# Mutating a minibinder against an Actinopolyspora haloacid dehalogenase

The target is a haloacid dehalogenase from Actinopolyspora: MRTALSALVTDYGGVLDDHGTEQPGARAPLLVRLGELRERGVATALLSNGNSVPPEVADAGVLDVMVLSAEVGTSKPDPAIYHLTAEFLGVSPRNCVFVDDVARNVSAAVRTGMVGVLHRDVASTLDELAVLFE

The starting minibinder is: MDEVLEYVLEQIEELQGDDSYEVDEEDTDDEYEIIVINKEKGKRVVLVVDKEDDVIYIKSNNDDDGSGTKTNDGEIIMKVILKKLQ

The two are predicted to dock like this:
Amino acid sequence: MRTALSALVTDYGGVLDDHGTEQPGARAPLLVRLGELRERGVATALLSNGNSVPPEVADAGVLDVMVLSAEVGTSKPDPAIYHLTAEFLGVSPRNCVFVDDVARNVSAAVRTGMVGVLHRDVASTLDELAVLFE
Amino acid sequence: MDEVLEYVLEQIEELQGDDSYEVDEEDTDDEYEIIVINKEKGKRVVLVVDKEDDVIYIKSNNDDDGSGTKTNDGEIIMKVILKKLQ
Repeated sequence: MRTALSALVTDYGGVLDDHGTEQPGARAPLLVRLGELRERGVATALLSNGNSVPPEVADAGVLDVMVLSAEVGTSKPDPAIYHLTAEFLGVSPRNCVFVDDVARNVSAAVRTGMVGVLHRDVASTLDELAVLFE
Repeated sequence: MDEVLEYVLEQIEELQGDDSYEVDEEDTDDEYEIIVINKEKGKRVVLVVDKEDDVIYIKSNNDDDGSGTKTNDGEIIMKVILKKLQ
């Protein structure tokens, strides 16, 4: 049986709010890509150590699950929050791609079985996601 | 990690049965790199074994150190390598 990547878990800060070279009024490119993947049947989650979800993300209709550390009582890089996120999505960690701009959070995701992508810039992250989900 | 690397090296060796592929290795203080080249398509991919963190990843197209796809799943590693070599 081949391993199937069927979920995308992403941070907000430094990832979904990264506009790259786009004007401030345009939707962030990774938020657009998240919606495109969701329309293709990829399960989508936000996993944030923050307290809240910005309205432009919450209202975009691109997330199946939102996990905030303040609400669940654990945080990245604790393995528990990655397992909890996959559970809420109804998938195994091994089916998840995890994107974050903090290296230790990415490494922790990999240790739970997820595929990690360290976000450095929009173009590189979009390229990696295209390879992983195509 | 050693089991995953052995699997990936075996798969790369099988790929070399096709003369269009070249494989180079570079061993530095911090990293062991495997470079796979598809000469027919003019594509290359770099697999990195980080000696300190004991982590395998495939470099992004932008040649940034430490970036790219990280996974302990040898089948996903090979999927990414093969897709990048197409």

All structures and binding effects here are computed, and only experiments could confirm them.

## N61L + I76Y

Binder loop residue N61 grazes the target's D127, while I76, in helix 2, rests against the target's T3, L5 and V115. How do leucine and tyrosine fare in their places?

Predicted binding is far weaker, so the starting design remains the baseline. The variant has no reliable pose, leaving no contacts to interpret and no way to blame either mutation alone.

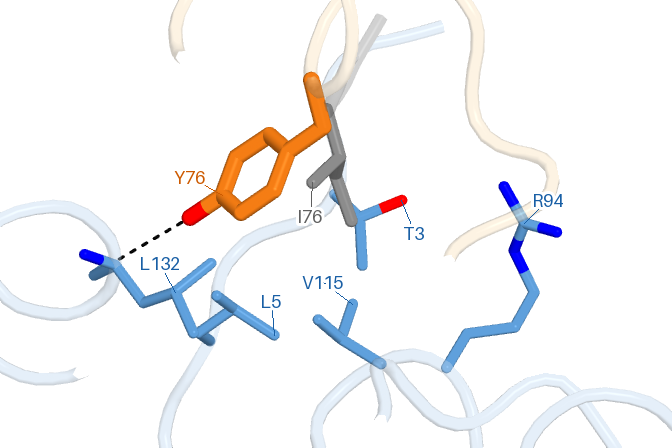
I76Y beside target T3, L5 and V115, with the old side chain gray, the new one orange and target residues blue. The close-ups each come from a single predicted structure, whose polar contacts are dashed; the discussion ignores those that don't recur across predictions.

## E75D

E75, in the binder's helix 2, only brushes the target's M1, R2 and T3. Does a shorter acid matter here?

The variant scores level with the baseline and is set aside. D75 packs against target R2 and forms a salt bridge with it, perhaps too exposed to solvent to add much.

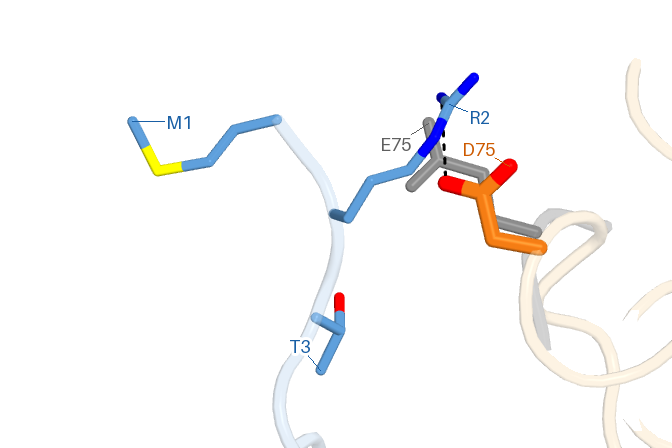
E75D with target M1, R2 and T3.

## D64A + K79F

Binder loop residue D64 lies near the like-charged target D121, and K79, in helix 2, hydrogen-bonds to the backbone of target L132. What happens when both charges go?

Predicted binding is stronger, and this variant becomes the baseline. A64 makes no lasting contact, while F79 lies against target M1, T3 and E134. Binder D73 and K83 lose hydrogen bonds to target T3 and E134, respectively. Relieved repulsion, new aromatic packing or both could explain the gain.

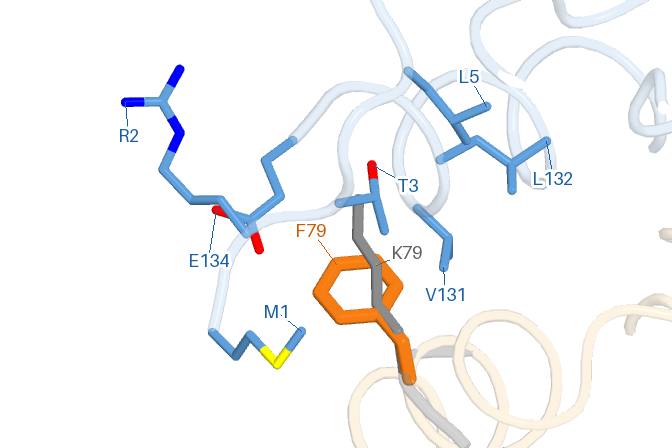
K79F among target M1, T3, L132 and E134.

## D53E

Binder loop residue D53 has no consistent contact with the target. What does a longer acid do?

Predicted binding hardly moves, and the baseline stays. E53 just reaches target S107, and binder N62 gains a hydrogen bond to target S124, apparently to little effect.

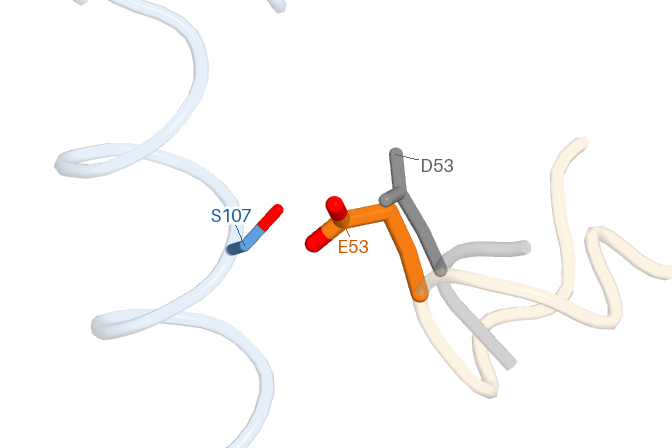
D53E near target S107.

## K70R + V80F

K70, in the binder's strand 5, pairs backbone to backbone with target G116, and V80, in helix 2, sits against target V131. How does enlarging both play out?

This variant scores far below the baseline and is dropped. R70 keeps the backbone bond, and F80 touches target E128, V131 and L132. The ring may crowd that helix, but the contacts show no clear cause, and arginine could share the blame.

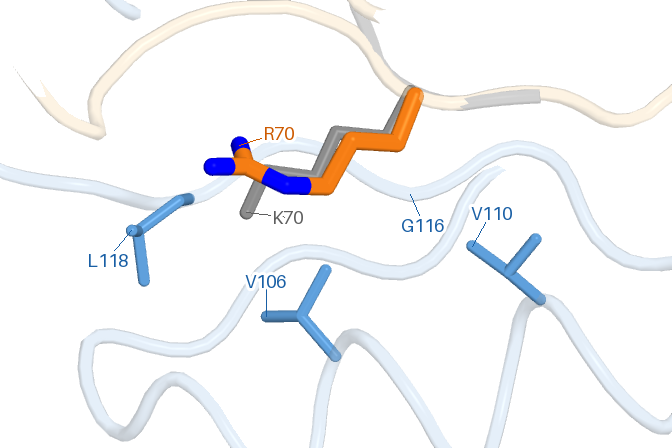
K70R with target V106, V110, G116 and L118.

## V80L + K83R

Binder V80 and K83 both lean on target V131 from helix 2. What comes of leucine and arginine here?

Predicted binding is weaker, so neither is kept. L80 touches target V131 and L132. R83 retains V131, forms a salt bridge with target E134 and hydrogen-bonds to the target's M1 backbone. These added contacts do not explain the loss. Both variants that enlarge V80 fare poorly, hinting at limited room, though each carries another mutation.

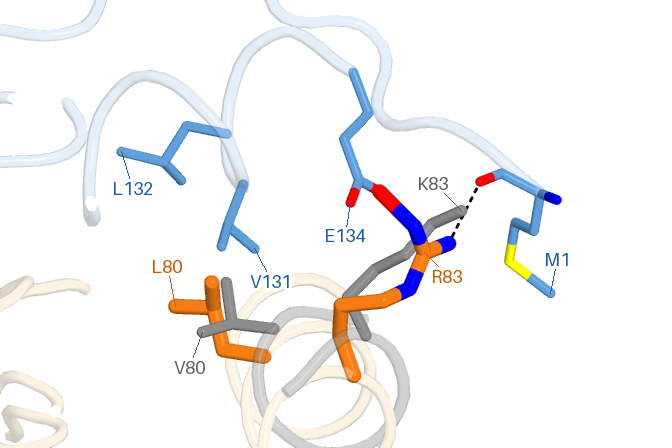
V80L + K83R with target M1, V131, L132 and E134.

## D65Y + K70T

Binder loop residue D65 makes a backbone hydrogen bond to target R120, and K70 pairs with target G116. What is the effect of tyrosine and threonine?

The prediction is essentially unchanged, and the baseline stands. Y65 loses its bond and only skims target R120 and D121. T70 keeps the pairing and packs against G116, while binder G68 pairs with target L118 and binder N72 meets target V110. Gains and losses may cancel.

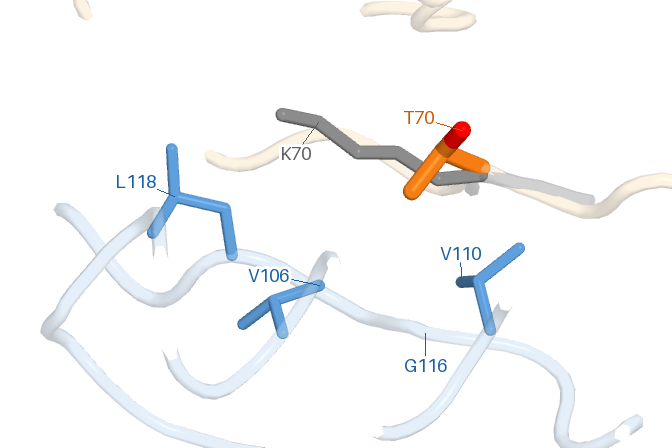
K70T with target V106, V110, G116 and L118.

## D65E

Binder D65 holds target R120 through a backbone hydrogen bond. Does lengthening its side chain change anything?

The variant scores alongside the baseline and is not adopted. E65 keeps the bond, as suits a backbone interaction. Binder A64 replaces S67 against R120, and binder D63 approaches the like-charged target E128.

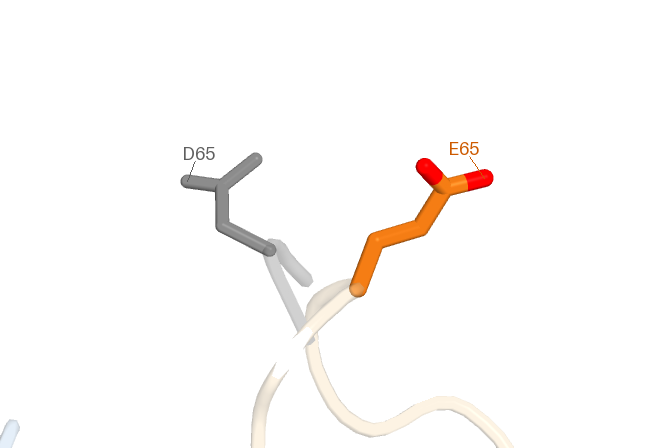
D65E, with the old binder laid onto the new pose and no target residue close enough to draw.

## K70Y

Binder K70 engages the target through its backbone pairing with G116. What does an aromatic side chain do here?

Predicted binding is far stronger, making this the new baseline, with D64A + K79F retained. Y70 preserves the pairing and packs against target V106, G116 and L118. Elsewhere, binder G68 pairs with target L118, binder V55 meets target V110, and binder D53 makes a backbone hydrogen bond to target R111. Glycine has no side chain, so the ring probably covers a nonpolar patch left open above G116, steadying the paired strands.

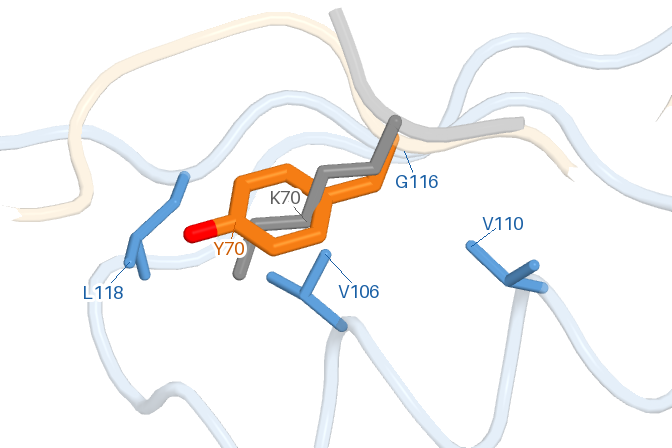
K70Y with target V106, V110, G116 and L118.

## N61E + G68Q

Binder N61 now has no regular target contact, and G68, in strand 5, pairs with the backbone of target L118. How do glutamate and glutamine compare?

Predicted binding is about the same, so the baseline holds. E61 finds no partner, and Q68 keeps the pairing. Binder S67 hydrogen-bonds to the target backbone at L118, R120 and D121, while its packing against R120 and binder D65's bond to it disappear. The loop seems to exchange contacts of similar worth.

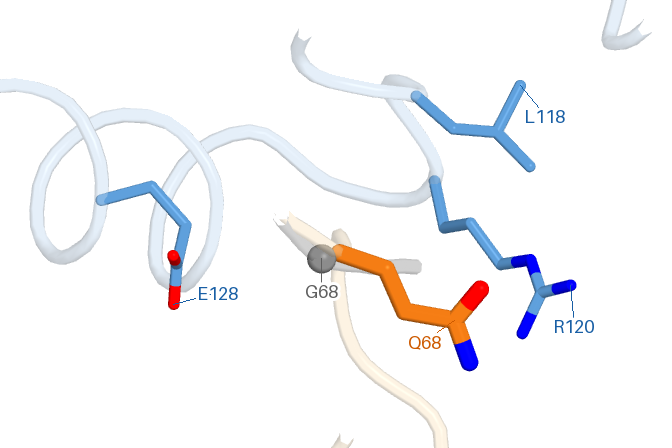
G68Q with target L118, R120 and E128.

## G68Q + Y70L

Binder G68 pairs with target L118, and Y70 covers target V106, G116 and L118. What follows from glutamine at 68 and leucine at 70?

This variant roughly ties with the baseline and is not carried forward. Both backbone pairings survive, but L70 packs against V106 alone. Binder S67 gains hydrogen bonds to target R120, D121 and S124 as the loop's earlier R120 contacts go, possibly offsetting the reduced packing.

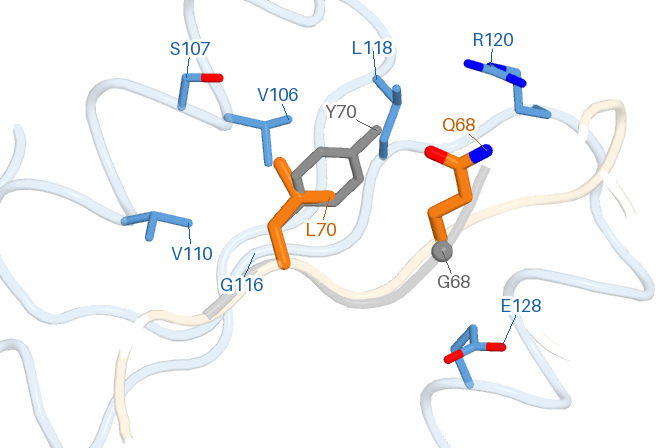
G68Q + Y70L with target V106, G116, L118 and R120.

## Y70N + E75Q

Binder Y70 spans target V106, G116 and L118, while E75 grazes target M1. What do two amides do instead?

The variant scores below the baseline and is discarded. N70 touches V106 and G116 but misses L118, and Q75 still grazes M1. Binder G68 loses its pairing and T69 its packing against target L132, though binder N61 and T69 gain hydrogen bonds. Losing the ring is the likelier cause, but is not isolated here.

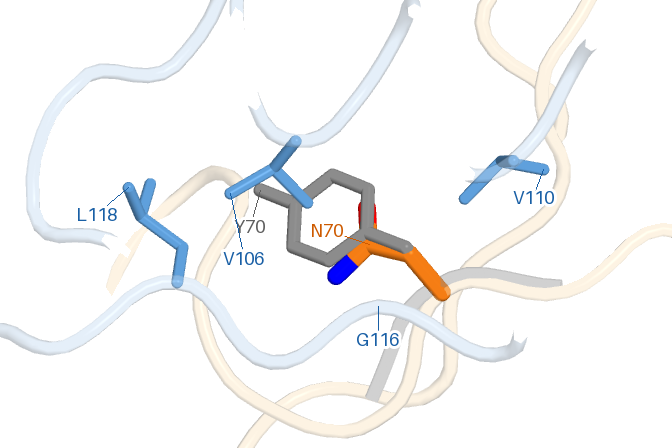
Y70N with target V106, V110, G116 and L118.

## Y70L

Binder Y70 lays its ring across target V106, G116 and L118. How does leucine do as the only mutation?

Predicted binding is weaker, and tyrosine stays. L70 keeps the backbone bond but packs only against V106, suggesting that shape matters as well as hydrophobicity. Binder S67 again bonds to target R120 and D121, and binder D63 nears the like-charged D121. Since G68Q + Y70L holds level, Q68 may compensate in that setting.

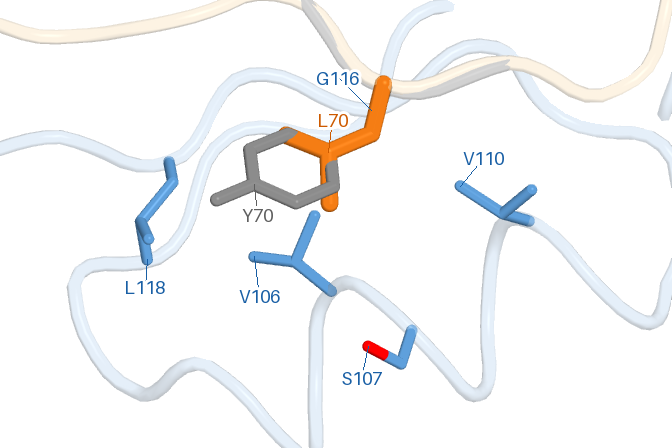
Y70L with target V106, V110, G116 and L118.

## Y70Q

Binder Y70 both pairs with target G116 and packs over it, V106 and L118. What does glutamine make of this position?

It scores below the baseline, which is retained. Q70 keeps the backbone bond but packs against target V110 instead. The contacts that binder D53, V55 and G68 gained with tyrosine vanish, suggesting that the ring supports the surrounding interface.

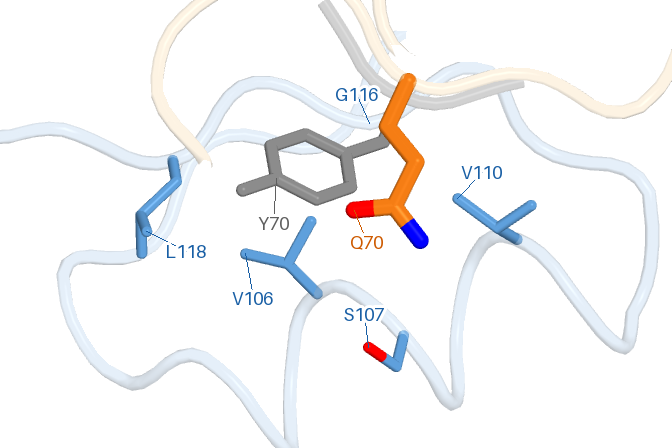
Y70Q with target V106, V110, G116 and L118.

## G68D + K84V

Binder G68 pairs with target L118, and K84, in helix 2, forms a salt bridge with target E128. What results from adding one charge and removing the other?

Predicted binding is weaker, so both mutations are dropped. D68 keeps the pairing and forms a salt bridge with target R120, while V84 leaves E128 for target V131. Binder D53, V55 and D65 lose their contacts as G66 and S67 gain hydrogen bonds. The lost bridge may matter, as may placing an acid near E128.

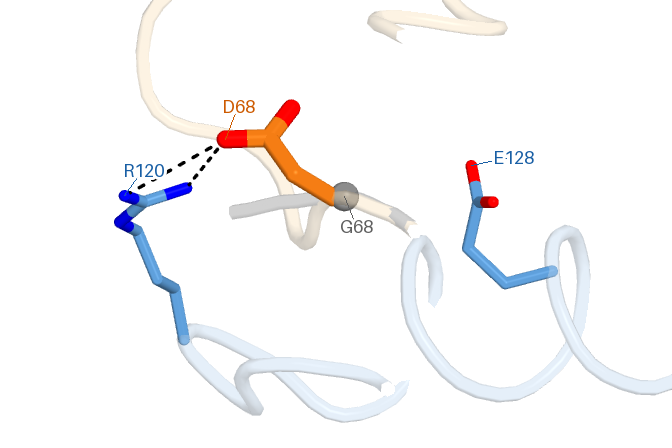
G68D with target R120 and E128.

## D53W + D65W

Binder D53 and D65 make backbone hydrogen bonds to target R111 and R120, respectively. How does tryptophan fare in both loops?

The variant scores below the baseline and is left behind. W65 keeps its bond, but W53 loses R111 and merely brushes target S107, and binder V55 leaves target V110. Neither ring finds a surface to bury against, which may leave their bulk as a cost.

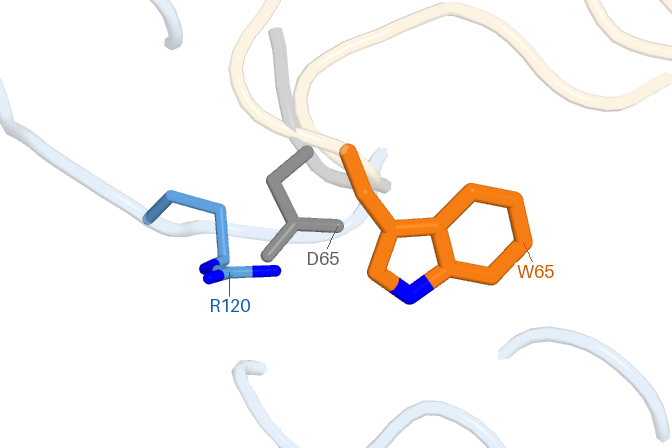
D65W near target R120.

## S60E + I76K

Binder loop residue S60 skims target S124 and E128, and I76 rests against target V115. What happens when both become charged?

Predicted binding shows little change, and the baseline remains. E60 has no stable contact. K76 lies along target T3, L5 and V115 and hydrogen-bonds to the target's R94 backbone, so its carbon chain probably stands in for isoleucine. Binder S67, G68 and T71 lose contacts, perhaps cancelling any gain.

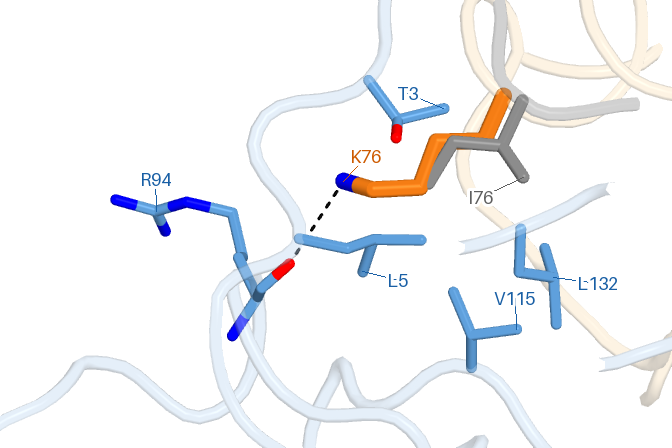
I76K with target T3, L5, R94 and V115.

## S60Y

Binder S60 lightly touches target S124 and E128. What does a large ring do here?

It scores on a par with the baseline and is not kept. Y60 makes no persistent contact, suggesting that this position contributes little. Binder S67, G68 and V80 lose contacts without an evident penalty.

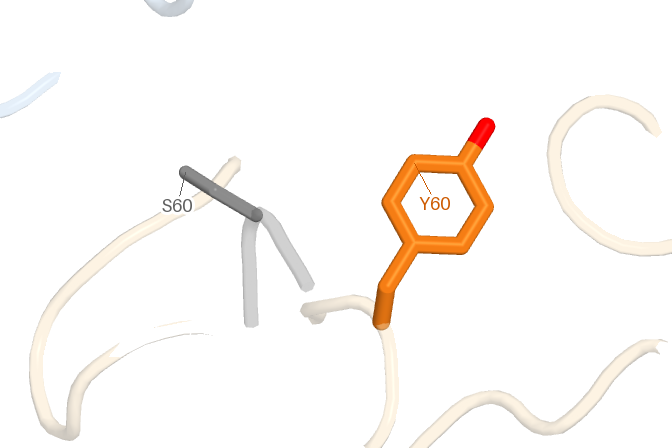
S60Y, with the old binder laid onto the new pose and no target residue close enough to draw.

## D65P

Binder D65 makes its backbone hydrogen bond to target R120. How does a rigid proline compare?

Predicted binding is much the same, leaving the baseline in place. P65 keeps the bond, presumably through its carbonyl, since proline has no backbone NH. Binder E75 settles against target M1, while binder D53 and V55 lose their contacts, which therefore seem dispensable.

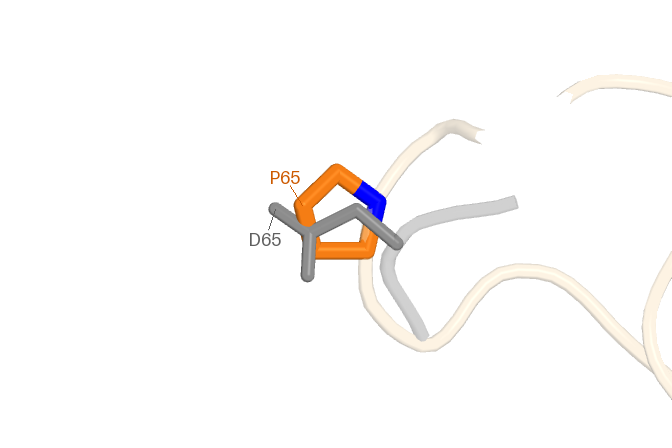
D65P, with no target residue close enough to draw.

## The resulting design and what the target favors

The best design carries D64A + K79F + K70Y. It has a confidently modelled interface and far stronger predicted binding than the start.

Its sequence is: MDEVLEYVLEQIEELQGDDSYEVDEEDTDDEYEIIVINKEKGKRVVLVVDKEDDVIYIKSNNDADGSGTYTNDGEIIMFVILKKLQ

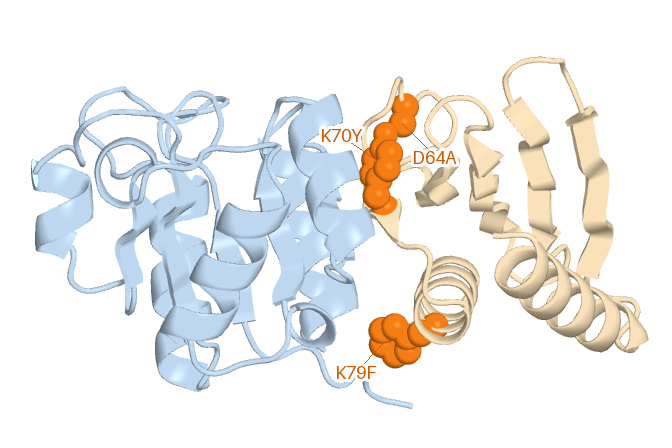
The whole final complex, with the target pale blue, the binder pale orange and the mutated side chains as orange spheres.

The predictions favor a binder strand that pairs with the target's, using binder positions 68 and 70 against target L118 and G116. The clearest side-chain preference is tyrosine at 70, covering target V106, G116 and L118; leucine or glutamine alone scores below it. On the same strand, T69 hydrogen-bonds to target E128 and touches L132, and T71 meets target V115, though neither threonine is varied.

Along binder helix 2, the favored arrangement is nonpolar packing beside a salt bridge: I76 against target V115, F79 against M1, T3 and V131, V80 and K83 against V131, and K84 paired with E128. Position 76 also appears to accept lysine. F79 earns its place only together with A64, which removes an acid near target D121.

Binder positions 60, 65 and 75 tolerate several changes without predicted gain. The predictions disfavor losing the ring at 70 and, on the less certain evidence of paired mutations, enlarging V80, combining N61L with I76Y, placing tryptophans at 53 and 65, or trading the K84 salt bridge for one at 68. Extra contacts alone are a poor guide to stronger predicted binding.